This site posed a problem of mixed chemistry. A binder had to cover greasy side chains and pair with the exposed backbone of a strand, while accommodating the charged groups around them. The target was a putative pre-16S rRNA nuclease from Candidatus Cloacimonadota, possibly one domain of it, and the binder was a nanobody. All structures and binding outcomes here came from computer prediction, and none was measured experimentally.

Target: MSSKGRILALDYGEKRIGIALSDPNRIFSKPLCVLSNKGFEQLVEELKKLIALHQVTLLIIGIPYAIDGSITPKTEECQQIMNRLKDVLSIPVEGFDERYSTWEANEELKKMGYNWRQAKEIKDAMSAAMILKEFLNQ

Starting nanobody: QVQLVESGGGLVQPGGSLRLSCVDSRSLSSLDNMNWYRQAPGKERELVAALEVFFGTVYADSVKGRFTISRDNAKNTVYLQMRDLKPEDTAVYYCNLLSLSGRGDNPWGQGTQVTVSS

Here is the predicted structure of the unmutated complex.
């Protein structure tokens, strides 16, 4: 096997978690799904299924710093989730600065012509895809 | 409760055709990625075909040109039309929904057996 394995990306939220996936060669990013956040144990169960199904070898989680780079309560929550995932998953877990991912997702959905209600529903998966896209371009 | 039910599998000779169906107990959504996977004995589950919200139809290289995925929203059904079947297509076929809207869990079907043998 010559591929690096896929990357799974998370846009973690209190109620909803956006998920994105790369190709095996880590060139492209696509939105994959949105999970309802029903607690850490359920998140781990769902992630293990996705990791196995898609042969994922790296998980990244967006870390939402303030625009000026400072730490907010959301920043701390995502860092805590990242650290907990590192303890329970068998693949590497990395944080990635995603200050602008939600705005980028909203702009992309407007360009695609989704109405406001539809865009609100899928923006979390698109935000995860923007996080992953930026990670792949670094 | 969300349930996906696969049907249409069976025993068929090489070169034959089958059409698999996956019925969603809820209405299908334009915000759902609909996937067909298969798993042969002793092998990992692999993607066969998908209807993706942003990327349209996607096929594994091994089935491209022979399999066609489609949907009928009025019947809440996703189809996998399989033509020119080969022994290596023998597997349990599963459908799976990955919702971009988070309208529930991401359910799997129970699977339907396809056996291709002479």
């Amino acid at each position: 096997m010559s591929s690096k394995g896929r990357i799974l990306a998370l846009d973690y939220g209190e109620k909803r978690i956006g998920i994105a996936l790369s190709d095996p060669n880590r060139i492209f990013s696509k939105p994959l799904c949105v999970l309802s956040n029903k607690g850490f144990e359920q998140l781990v169960e769902e992630l293990k299924k996705l990791i196995a199904l898609h042969q994922v070898t790296l998980l990244i989680i967006g870390i939402p710093y303030a625009i000026d780079g400072s730490i907010t309560p959301k920043t701390e929550e995502c860092q805590q989730i990242m650290n907990r995932l590192k303890d329970v998953l068998s693949i590497p877990v990395e944080g990635f600065d995603e200050r602008y991912s939600t705005w980028e997702a909203n702009e992309e959905l407007k360009k695609m012509g989704y109405n406001w209600r539809q865009a609100k529903e899928i923006k979390d998966a698109m935000s995860a895809a923007m996080i992953l896209k930026e990670f792949l371009n670094q | 409760q969300v349930q996906l039910v696969e049907s249409g599998g069976g025993l068929v000779q090489p070169g034959g055709s089958l059409r698999l169906s996956c019925v969603d107990s809820r209405s299908l959504s334009s915000l759902d990625n609909m996937n067909w996977y298969r798993q042969a004995p002793g092998k990992e589950r692999e993607l066969v075909a998908a209807l993706e919200v942003f990327f349209g139809t996607v096929y594994a290289d091994s089935v491209k040109g022979r399999f066609t995925i489609s949907r009928d929203n009025a019947k809440n059904t996703v189809y996998l039309q399989m033509r020119d079947l080969k022994p290596e297509d023998t597997a349990v076929y599963y459908c799976n929904l990955l919702s971009l809207s988070g309208r529930g869990d991401n359910p799997w079907g129970q699977g339907t057996q396809v056996t291709v043998s002479s």

Residues are numbered sequentially along each chain, not by an antibody scheme. Every mutation was in the nanobody, and each variant was built on and compared with the working design, the best so far.

## Variant 1: E52R and G104D

E52, in CDR2, formed a salt bridge with target K30, while G104, in CDR3, had no steady contact. Predicted affinity decreased, and the variant could not be placed confidently. Arginine may have been repelled by the lysine, though the added aspartate could also have contributed.

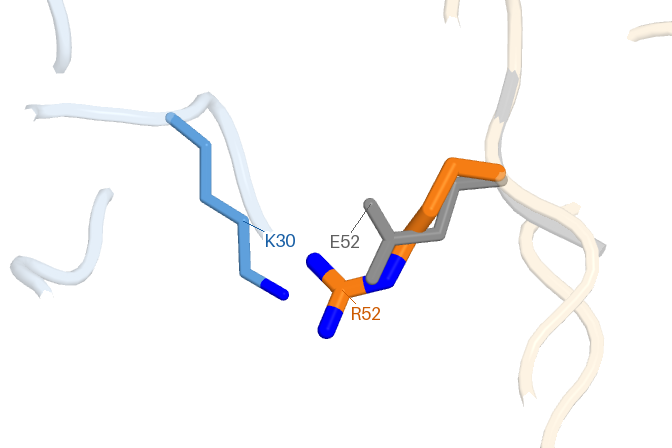
E52R overlaid on the earlier pose near target K30, with the old side chain gray, the new one orange and target residues blue. Throughout, dashed lines are the polar contacts of just the one model drawn; a bond that most other predictions lack is treated as absent in the text.

## Variant 2: L100S and S101N

In CDR3, L100 lay against target P31, L32 and I122. S101 touched target E121 and hydrogen-bonded through its backbone to R16. The pair was predicted to weaken binding, and no reliable pose emerged. Serine probably left the hydrophobic patch poorly covered.

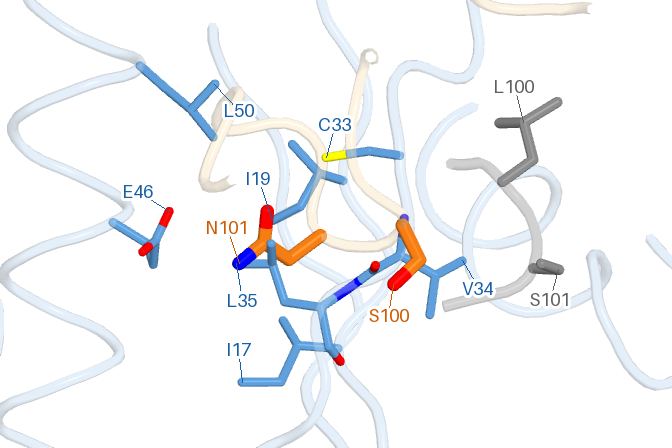
L100S and S101N overlaid on the earlier pose, with target C33, V34 and L35.

## Variant 3: L31I and F55W

L31, in CDR1, contacted target E121 and I122, and F55, in CDR2, rested on target K30. These mutations were predicted to destabilize the complex, whose arrangement became uncertain. Both kept hydrophobic character, so shape may have been the difficulty.

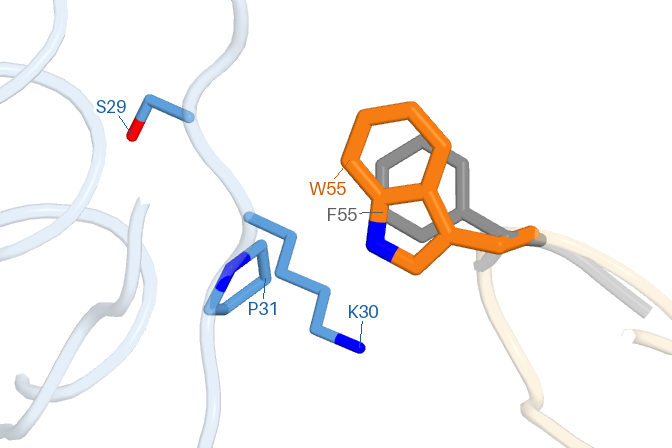
F55W overlaid on the earlier pose beside target S29, K30 and P31.

## Variant 4: L100K and N106I

L100 covered the target's hydrophobic patch, whereas N106, also in CDR3, only grazed target C33 and L35. Predicted affinity fell, without a dependable pose. Burying a lysine's charge in place of leucine would plausibly be costly.

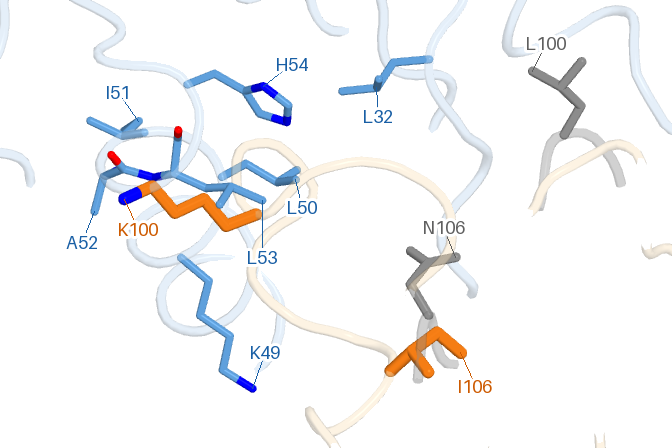
L100K and N106I overlaid on the earlier pose, with target L32, L50 and L53.

## Variant 5: L98Q and L100R

L98, in CDR3, sat against target L32 and C33, adjoining the patch under L100. Replacing both leucines was predicted to diminish binding. The interface was unresolved, perhaps because polar side chains shed water here without finding compensating partners.

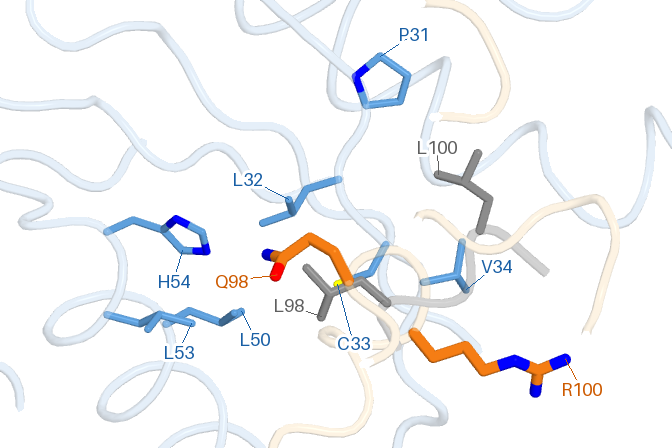
L98Q and L100R overlaid on the earlier pose near target P31, L32 and C33.

## Variant 6: F54S and L100G

F54, in CDR2, contacted target P31, M112, Y114, I122 and M126, sharing P31 and I122 with L100. Weaker binding was predicted, with no convincing placement. Both mutations removed nonpolar bulk, probably leaving that shared surface uncovered.

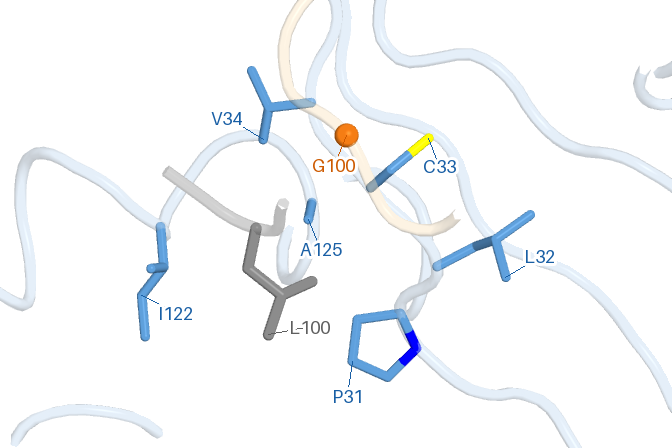
L100G overlaid on the earlier pose near target P31, L32 and I122.

## Variant 7: F55T and L100D

F55 leaned on target K30, and L100 on the neighboring P31 and L32 as well as I122. The complex was predicted to be less stable, and its geometry was uncertain. Aspartate likely suited the greasy surface poorly, and threonine offered less area than a ring.

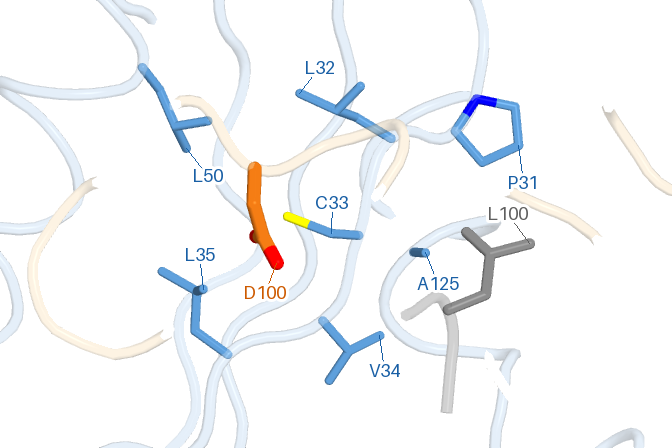
L100D overlaid on the earlier pose near target P31, L32 and V34.

## Variant 8: F54I and L100P

F54 and L100 both met target P31 and I122. Predicted affinity dropped, and no trustworthy pose was found. The replacements were nonpolar but had less reach. Proline might also have distorted the backbone next to nanobody S99, which hydrogen-bonded to target V34.

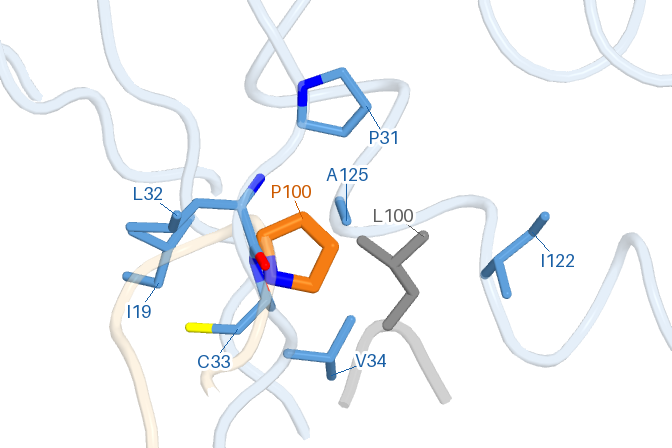
L100P overlaid on the earlier pose near target P31, V34 and I122.

## Variant 9: F55Y and D105N

F55 touched target K30, while D105, in CDR3, had no consistent partner. The pair was predicted to strengthen binding and became the working design. Y55 stayed on K30 and added a hydrogen bond to the target's S29 backbone, and N105 brushed target L35 and E46. Either the new bond or the removal of negative charge near E46 could have helped.

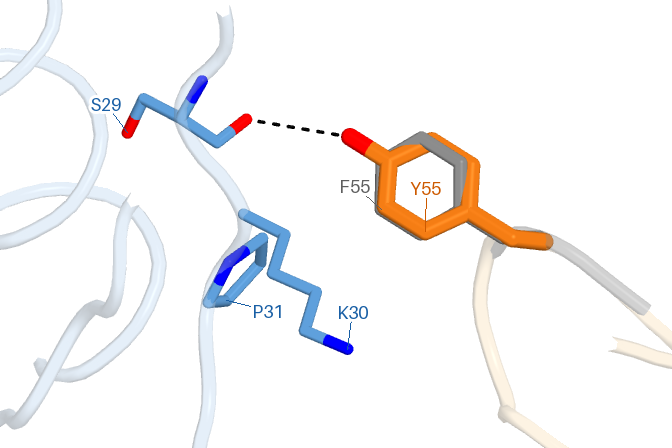
F55Y beside target S29, K30 and P31.

## Variant 10: V53A and N96P

V53, in CDR2, made glancing contact with target Y114, and N96, at the base of CDR3, had no steady contact. Predicted affinity decreased sharply, and the pose became unreliable. Such sparse contacts did not explain the loss, although proline may have disturbed the support for CDR3.

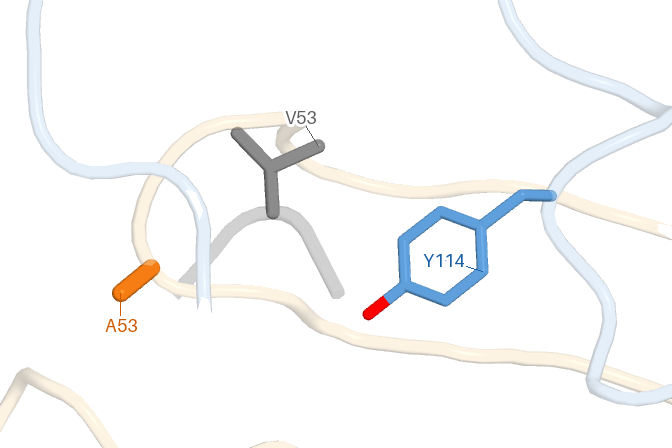
V53A near target Y114.

## Variant 11: E52S and N105L

E52 paired with target K30, and N105 lay at the edge of target L35 and E46. The variant was predicted to weaken binding greatly and had no confident placement. Both sites lost hydrogen-bonding options, but either could have been responsible.

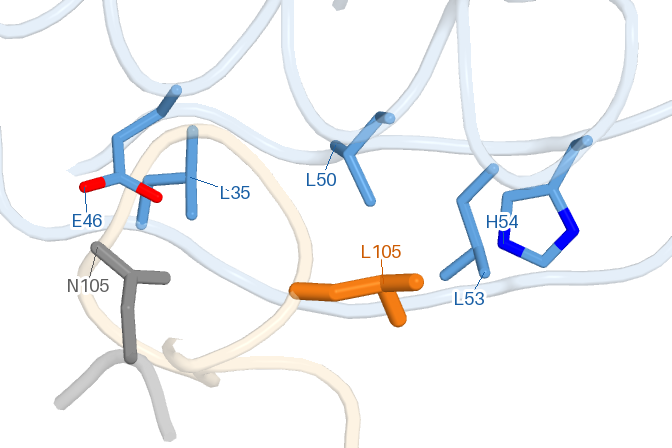
N105L overlaid on the earlier pose near target L35 and E46.

## Variant 12: F54Q and S101R

F54 occupied the hydrophobic surface around target P31 and I122, while S101 met target R16 and E121. A large drop in affinity was predicted, with no clear pose. Glutamine probably replaced the ring poorly, and arginine may have crowded or repelled R16.

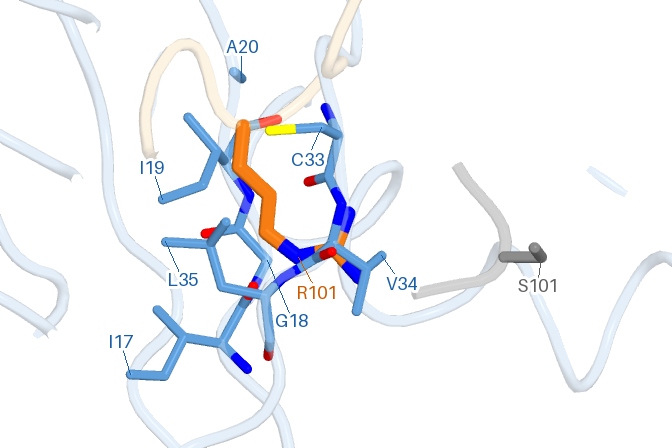
S101R overlaid on the earlier pose, with target I17, C33 and V34.

## Variant 13: L98I and N105Y

In the working design, L98 contacted target L32, and N105 skimmed target L35 and E46. Together the mutations were predicted to destabilize the complex severely. With the pose in doubt, poor fit of the branched isoleucine or bulky tyrosine remained only a guess.

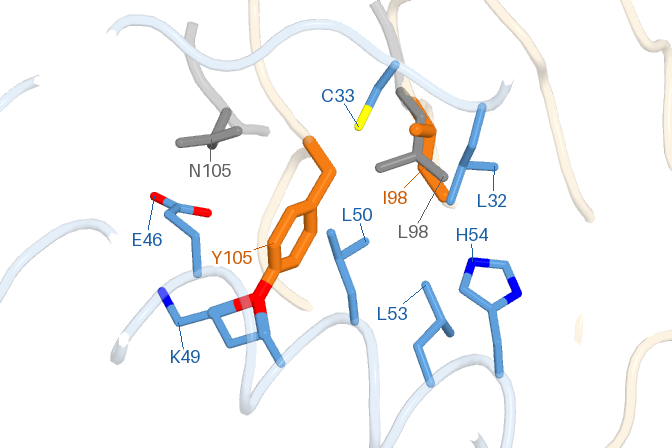
L98I and N105Y with target L32, C33 and E46.

## Variant 14: L31Y and Y55F

L31 rested on target E121 and I122, while Y55 touched target K30 and hydrogen-bonded to the S29 backbone. The pair was predicted to boost binding greatly and became the working design.

Y31 kept the leucine's contacts and also reached target Q118, packing against it and forming a hydrogen bond. The pose shifted, and the restored F55 lay against target L21, K30 and L32. In the nanobody framework, Y37 moved from target L53 to K49, and L47 gained contact with both. Nanobody E52 lost its salt bridge, which was evidently dispensable in this pose. Tyrosine's longer reach and hydroxyl plausibly favored the new fit, but neither mutation was tested alone.

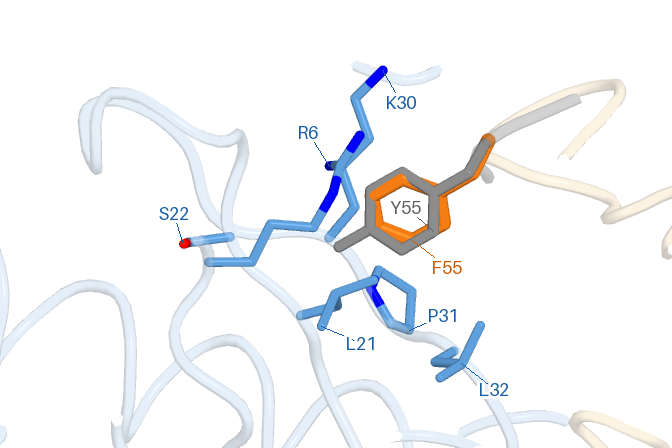
Y55F near target L21, K30 and L32, with the old binder overlaid on the new pose.

## Variant 15: G102P and N105D

G102, in CDR3, lightly touched target R16 and V34. N105 now sat against target S36 and hydrogen-bonded to its backbone. Predicted affinity decreased steeply. P102 packed against R16 and nanobody S101 gained contact with target E121, but D105 had no steady partner. Aspartate cannot donate a hydrogen bond as asparagine's amide can, which may explain the lost contact, and proline may have constrained the loop.

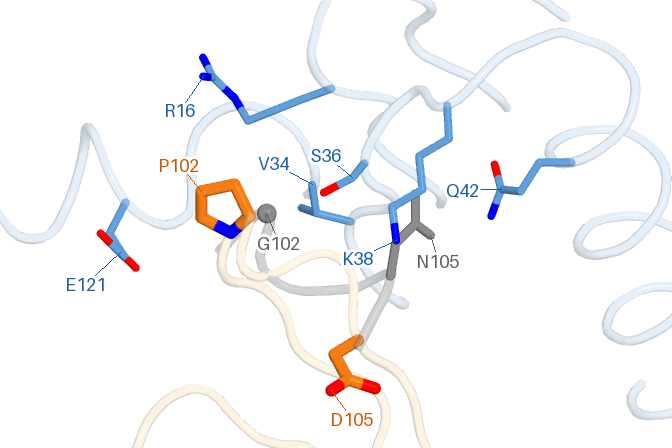
G102P and N105D near target R16, V34 and S36.

## What the predictions favored

The best design was variant 14, which differed from the start only by L31Y and D105N. It had a confidently modelled interface and was predicted to bind far more strongly.

Final nanobody: QVQLVESGGGLVQPGGSLRLSCVDSRSLSSYDNMNWYRQAPGKERELVAALEVFFGTVYADSVKGRFTISRDNAKNTVYLQMRDLKPEDTAVYYCNLLSLSGRGNNPWGQGTQVTVSS

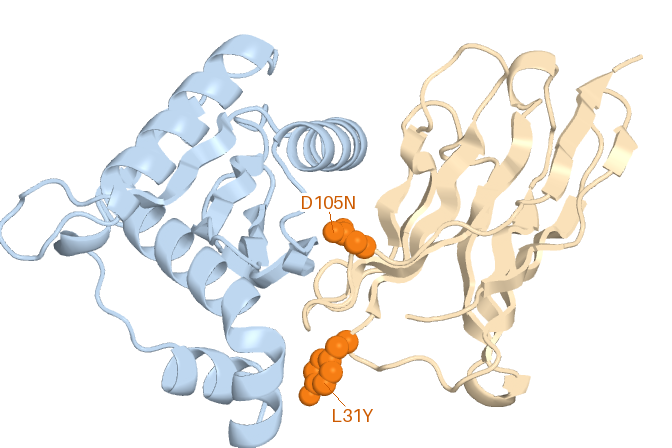
The final complex, with the target pale blue, the nanobody pale orange and side chains differing from the start as orange spheres.

The predictions favored a hydrophobic center: nanobody F54 and L100 over target P31 and I122, L98 on C33 and L35, and F55 on L21, K30 and L32. Nanobody L47 and V58 covered target L53. Polar groups lined up along the target's strand, with nanobody N33, S99 and N105 hydrogen-bonding to the backbones of L32, V34 and S36. At the rim, nanobody Y31, E52 and D61 hydrogen-bonded to target Q118, H54 and Q55.

The preferred side chains were therefore an aromatic ring at 54 and 55, leucine at 98 and 100, tyrosine at 31 and a neutral amide at 105. The predictions argued against small, polar or charged replacements in the center, charge or hydrophobic bulk at 105, and new prolines in CDR3. Because mutations always came in pairs, each preference remained an inference.